# Swap by swap: a minibinder for an archaeal helix-turn-helix protein

Our target is an RNA polymerase III subunit RPC82-related helix-turn-helix domain-containing protein from a Candidatus Bathyarchaeota archaeon, or possibly one domain of it: MEQLKKITNMDKVTLALLLEEGKARISDIQFHVTLSRRQIRSALTTLVHQEMVIYETSTANYMLI

We start from this 91-residue minibinder: SSDAMARRLADALARAKALGNVAPELVREAESLFRLVRMLEWLVKIVKGYPDDEELRKMVKKAEEQLPKLKEQFERAIRRLERKVEEPERQ

Folding the sequences together gives this model.
């Protein structure tokens, strides 16, 4: 049950990134999902570790590879 | 559908390379849009196999509405690239 929620949150964040044409800040992602900032950051951290997303420090954007 | 887009992109890239890698910004734009189309199609397909999450279903509907718009953006980008690689030699 908790594993399925994790997968669902990651898919929601990935979809939000795609809806933002592959590049978004956490605040942009928040407009698409009811997840907290912490939940979004956790999903993004996992996506970065999986090399599906990169973080651009200068703009604070997360970008789909 | 996206197979046709892939073939069209491959043909344009080959022509750009043959001309000495012309229009690199148009190439990057077309490639980026194509990848977004493929990723969106793939994720929508995967998410539709998930059991009942209402928010995820609503997001999939938004993605399906955006997909034709993204394909139109690709169409415009690939047309610009194609025109560039088929232009006569500069005088």
């Amino acid at each position: 049950m908790e594993q399925l929620k994790k997968i669902t949150n990651m898919d929601k964040v990935t979809l939000a990134l795609l809806l933002e044409e592959g590049k978004a800040r956490i605040s942009d992602i928040q407009f698409h999902v009811t997840l907290s900032r912490r939940q979004i950051r956790s999903a993004l951290t996992t996506l970065v570790h999986q090399e599906m997303v990169i973080y651009e420090t200068s703009t604070a954007n997360y970008m789909l590879i | 559908s996206s197979d046709a887009m892939a073939r069209r992109l491959a043909d344009a890239l080959a022509r750009a390379k043959a001309l000495g890698n012309v229009a690199p910004e148009l190439v990057r734009e077309a490639e980026s849009l194509f990848r977004l189309v493929r990723m969106l199609e793939w994720l929508v397909k995967i998410v539709k196999g998930y059991p009942d999450d209402e928010e995820l279903r609503k997001m999939v509907k938004k993605a399906e509405e955006q997909l034709p718009k993204l394909k139109e953006q690709f169409e415009r980008a690939i047309r610009r690239l194609e025109r560039k690689v088929e232009e006569p030699e500069r005088q």

Let's look at the site. The target's helices offer a hydrophobic patch around L15, L18 and L19, bordered by the charged D11 and K12, while its loops add I7, E21, V33, T34 and L64. The binder covers this surface with helix 2, helix 3 and the loop between them.

Every structure and outcome here is computed; nothing has been measured.

## 1. E55L

We begin on binder helix 3, where E55 forms a salt bridge with target K12, lies against V33 and hydrogen-bonds to T34. Leucine is predicted to leave binding about the same, so we keep the starting design.

L55 only grazes target H32, and the binder shifts, gaining contacts with target Q50, E51 and I65 while losing others. These changes may roughly cancel.

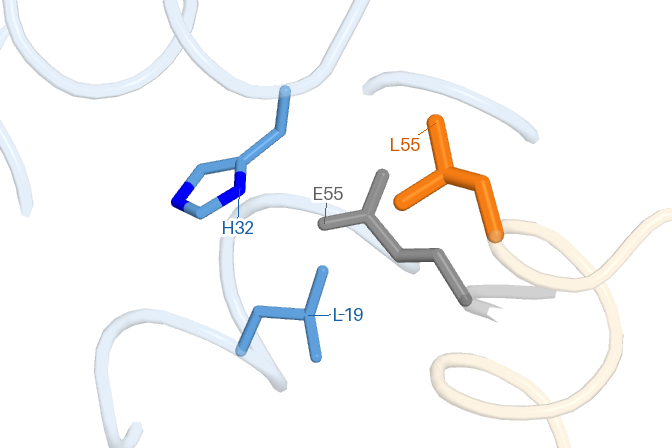
E55L near target L19 and H32, with the old binder laid onto the new pose; in close-ups, the old side chain is gray, the new one orange and target residues blue. Only one of the repeated predictions is pictured each time, with dashes for its possible hydrogen bonds; the discussion ignores those that don't recur across predictions.

## 2. V47I+D53N

V47, on binder helix 2, brushes target D11 and L15, and D53, in the binder's loop, pairs with target K12. The two swaps together are computed to be strongly unfavorable.

No reliable binding arrangement emerges. Added bulk at 47 or an altered loop could be responsible, but we can't separate them.

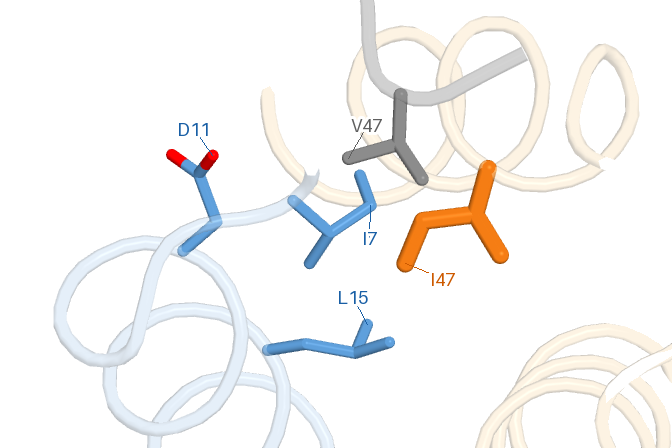
V47I, shown with target I7, D11 and L15.

## 3. D53L+A63L

Here leucines replace binder D53, the partner of target K12, and A63, which lightly meets target L15 and L19 from helix 3. The predicted effect is sharply negative.

The binder can't be placed with confidence. Leucine may suit the loop poorly, crowd the interface at 63, or both.

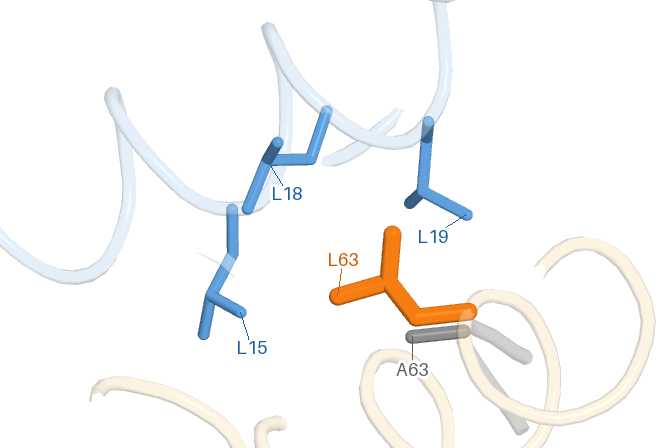
A63L beside target L15, L18 and L19.

## 4. L70F

Further along binder helix 3, L70 has no lasting contact with the target. Phenylalanine is predicted to improve binding, and this becomes the best design so far.

F70 rests against target E21, probably because the ring reaches further than leucine. Binder L36 also picks up target L18, and binder L56 meets target D11.

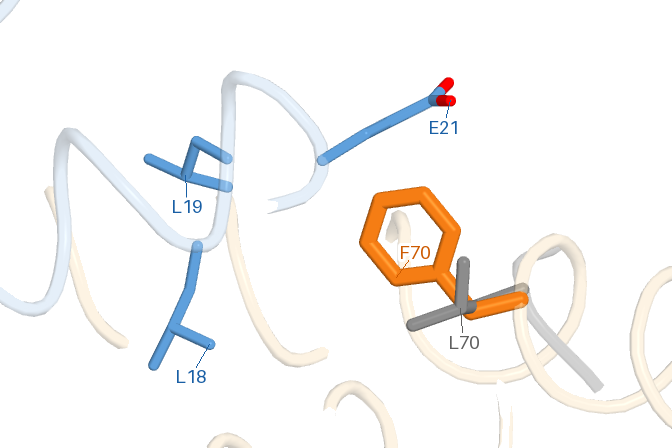
L70F with target L18, L19 and E21.

## 5. L36K+K62I

On binder helix 2, L36 touches target L18 and E21; on helix 3, K62 lies along target L19. This pair of swaps is predicted to impair binding severely, and we leave it behind.

With no dependable model of the complex, we have no new contacts to read, and this step alone can't assign blame.

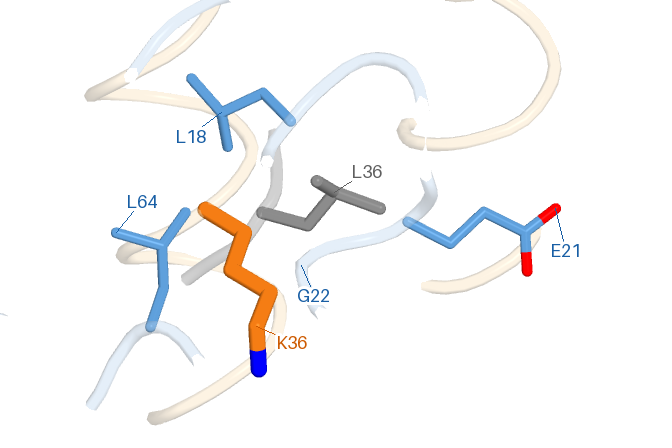
L36K among target L18, E21, G22 and L64.

## 6. D53Q

In the best design so far, binder D53 touches target T8 and keeps its salt bridge to K12. Glutamine is computed to be highly unfavorable.

The binder's placement becomes uncertain, as in both earlier variants lacking D53. Charge may matter, though aspartate also often stabilizes the turn into a helix, so its role could be structural.

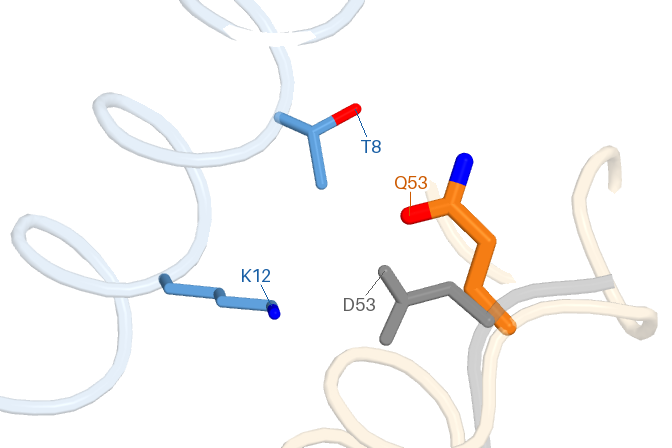
D53Q near target T8 and K12, with the variant laid onto the earlier design's pose.

## 7. L36R

Now arginine replaces binder L36, against target L18 and E21. The predicted effect is large and negative.

R36 keeps target L18 and hydrogen-bonds to the backbone of E21 and L64. Further away, binder Y50 trades its bond to target D11 for backbone bonds, and binder D53 loses its salt bridge. The contacts don't clearly explain the result; perhaps arginine's broad head is awkward to accommodate.

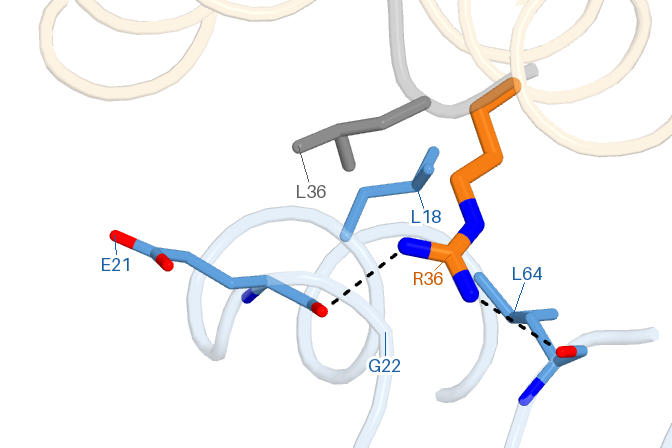
L36R with target L18, E21, G22 and L64.

## 8. L36K

Take the same binder leucine, still against target L18 and E21, and make it lysine. This is computed to be favorable, so K36 joins F70 in the best design so far.

K36 stays on target L18, plausibly through its slender carbon chain, with the charge toward water. Binder R35 gains target I65, binder I46 gains target I7, and binder Y50 bonds to the backbone of target K5. The D53 salt bridge disappears here too, so it seems dispensable. Looking back, the trouble in step 5 now points to K62I, at least alongside K36.

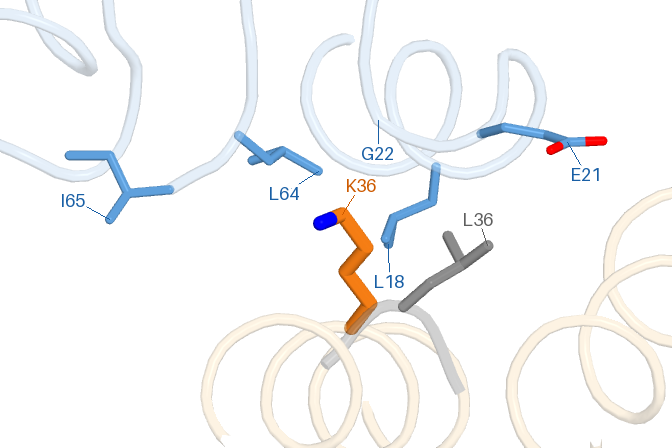
L36K with target L18, E21, G22, L64 and I65.

## 9. S32G

S32, on binder helix 2, just reaches target I65. Glycine is predicted to impair binding, so serine stays.

G32 makes no consistent contact, and binder M59 slips off target L19. Glycine's flexibility may loosen this part of the helix.

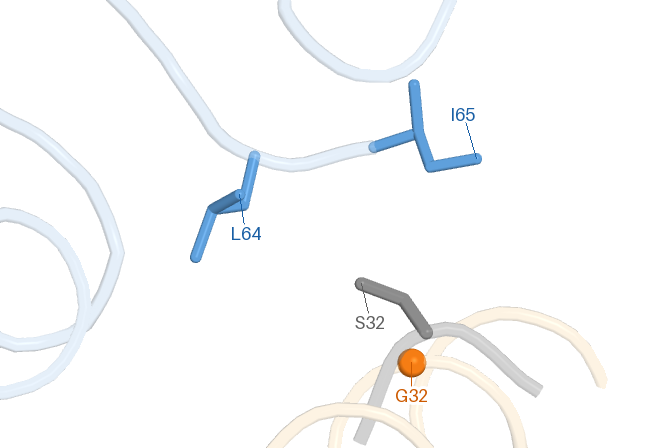
S32G next to target L64 and I65.

## 10. K36R+L43M

Binder K36 lies on target L18, and L43, two turns along helix 2, sits against target D11, T14 and L15. The combination is computed to be very unfavorable.

R36 adds a bond to the backbone of target E21, and binder K69 gains a salt bridge to that residue, but M43 loses target T14. Arginine is suspect after step 7, though either swap could contribute. Notice that extra polar contacts don't guarantee a better prediction.

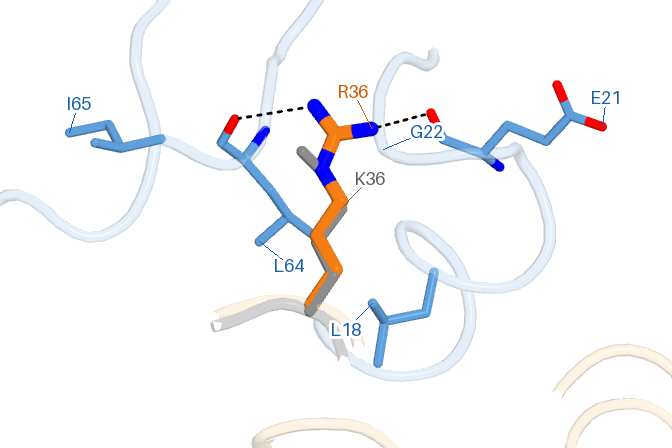
K36R beside target L18, E21, G22, L64 and I65.

## 11. M59I

From binder helix 3, M59 spreads across target L15, A16, L19, H32 and V33. With isoleucine, the predicted effect is strongly negative.

I59 retains only target L15, and binder M39 loses target L18. Both side chains are hydrophobic, so shape is the likely issue: short, branched isoleucine can't follow the surface as flexible methionine does.

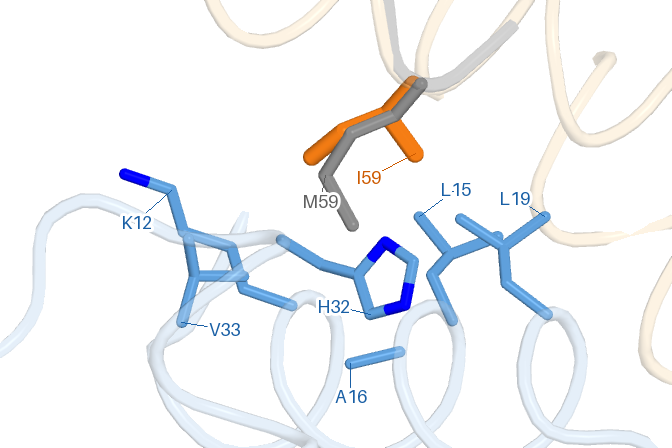
M59I among target K12, L15, A16, L19, H32 and V33.

## 12. S32Q+L40F

Back on binder helix 2, S32 skims target I65 and L40 presses against target L18. These swaps are predicted to impair binding greatly.

Q32 still only skims I65, while F40 touches both target L15 and L18. Those contacts don't account for the drop. The ring might strain the packing, but neither swap is tested alone.

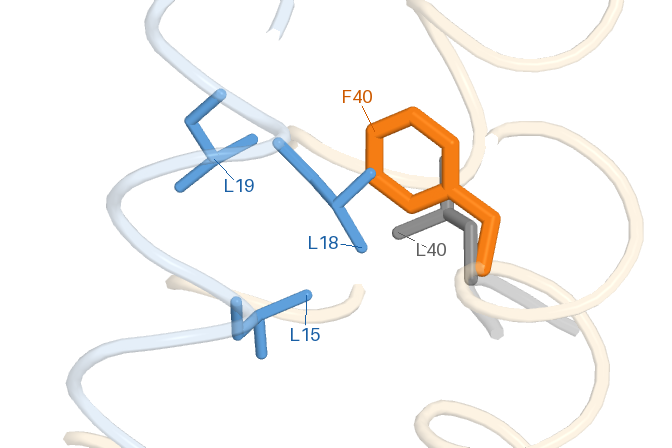
L40F with target L15, L18 and L19.

## 13. K62Y

Binder K62 now lies along target L19 and hydrogen-bonds to target H32. Tyrosine is computed to be strongly unfavorable.

No trustworthy arrangement results. Together with K62I, this suggests the position needs lysine's flexible chain and charged tip, which neither a ring nor a branched hydrocarbon supplies.

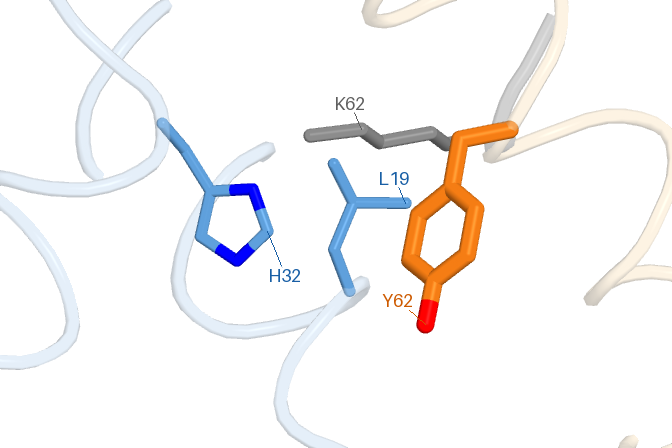
K62Y near target L19 and H32.

## 14. K36E+F70E

Binder K36 and F70 both touch target L18, and F70 also meets target E21. With glutamate at both positions, the predicted effect is heavily negative.

E36 holds on to L18, but E70 hardly reaches either partner, and binder R35 loses target I65. Repulsion from target E21 and loss of the ring are both plausible causes.

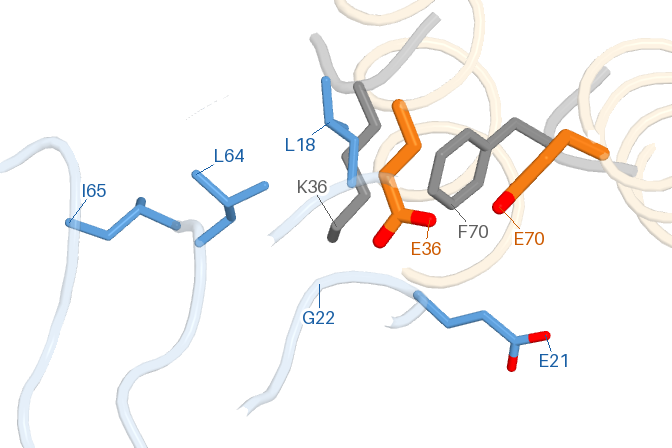
K36E+F70E with target L18, E21, G22, L64 and I65.

## 15. F70L

This swap returns binder F70, resting on target L18 and E21, to leucine. It is predicted to impair binding, so we keep phenylalanine.

L70 again lacks stable contact, and binder R35 no longer packs against target I65, although binder Q66 gains a bond to the backbone of target L18. As in step 4, the ring's reach seems to matter.

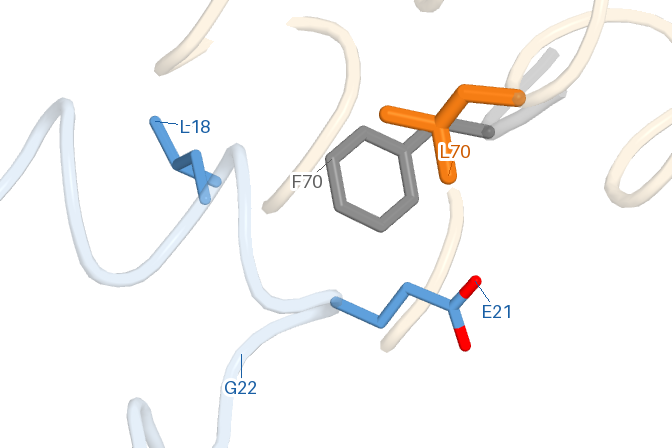
F70L beside target L18, E21 and G22.

## 16. W42Y+I46K

On binder helix 2, W42 touches target K5, and I46 touches target K5 and I7. The pair is predicted to improve binding, and both swaps enter the best design so far.

Y42 makes no regular contact. K46, however, lies along target I7, bonds to the backbone of K6 and forms a salt bridge with D11. That charge pairing is an attractive explanation, but we can't divide the credit between the swaps.

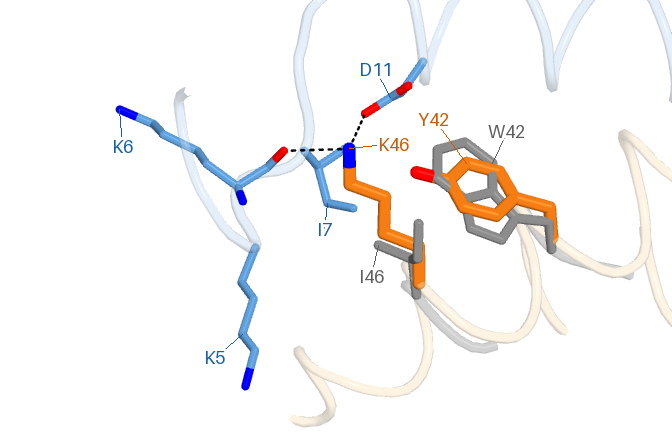
W42Y+I46K with target K5, K6, I7 and D11.

## 17. V47A+A63G

Binder V47 lightly touches target I7 and L15, and binder A63 does the same with target L15 and L19. Shrinking both is computed to be favorable, and we carry both forward.

A47 just grazes target I7, and G63 target L19. The gains appear nearby: binder Y50 bonds to the backbone of target I7, binder E55 meets target V33, and binder M59 regains target L19. Smaller side chains may let the helices settle closer, though neither swap is isolated.

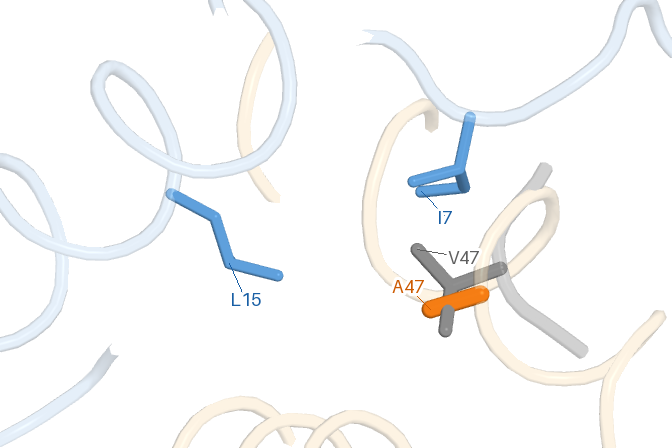
V47A near target I7 and L15.

## What this target wants

The best design overall carries K36 from step 8, F70 from step 4 and both pairs from steps 16 and 17, giving L36K+W42Y+I46K+V47A+A63G+L70F: SSDAMARRLADALARAKALGNVAPELVREAESLFRKVRMLEYLVKKAKGYPDDEELRKMVKKGEEQLPKFKEQFERAIRRLERKVEEPERQ

Its interface is confidently modelled, and it is predicted to bind far better than the start.

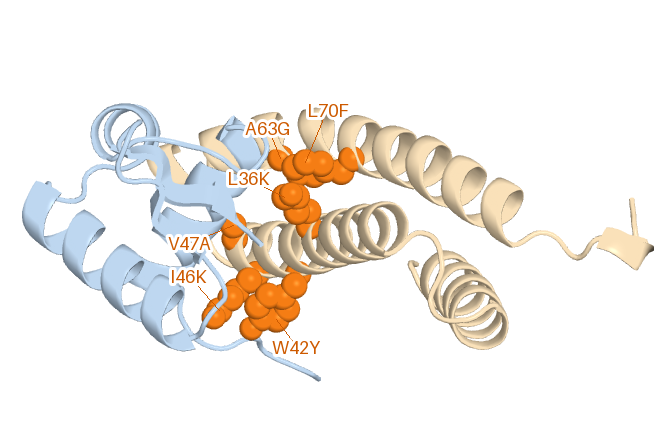
The whole final complex, with the target pale blue, the binder pale orange and side chains that differ from the start as orange spheres.

So what do the predictions favor? At the center, they favor hydrophobic cover: binder M39, L40 and L43 over target L15 and L18, a flexible methionine at 59 spanning target L15 to V33, and an aromatic ring at 70 reaching target L18 and E21.

Around that center, they favor lysines whose carbon chains can pack: binder K36 on target L18, K62 on target L19 and, tested only with Y42, K46 beside target D11. Binder Y50 and R35 hold target loops at I7 and I65. Binder E55 pairs with target K12, though leucine there is computed to do about as well. Aspartate is preferred at binder 53, even without its salt bridge, and small residues are favored jointly at 47 and 63.

In the binder, the predictions argue against arginine at 36, glycine at 32, isoleucine at 59 and tyrosine at 62. Added bulk at 40, 47 or 63 and acidic residues near target E21 also look risky, though we see those only in paired swaps.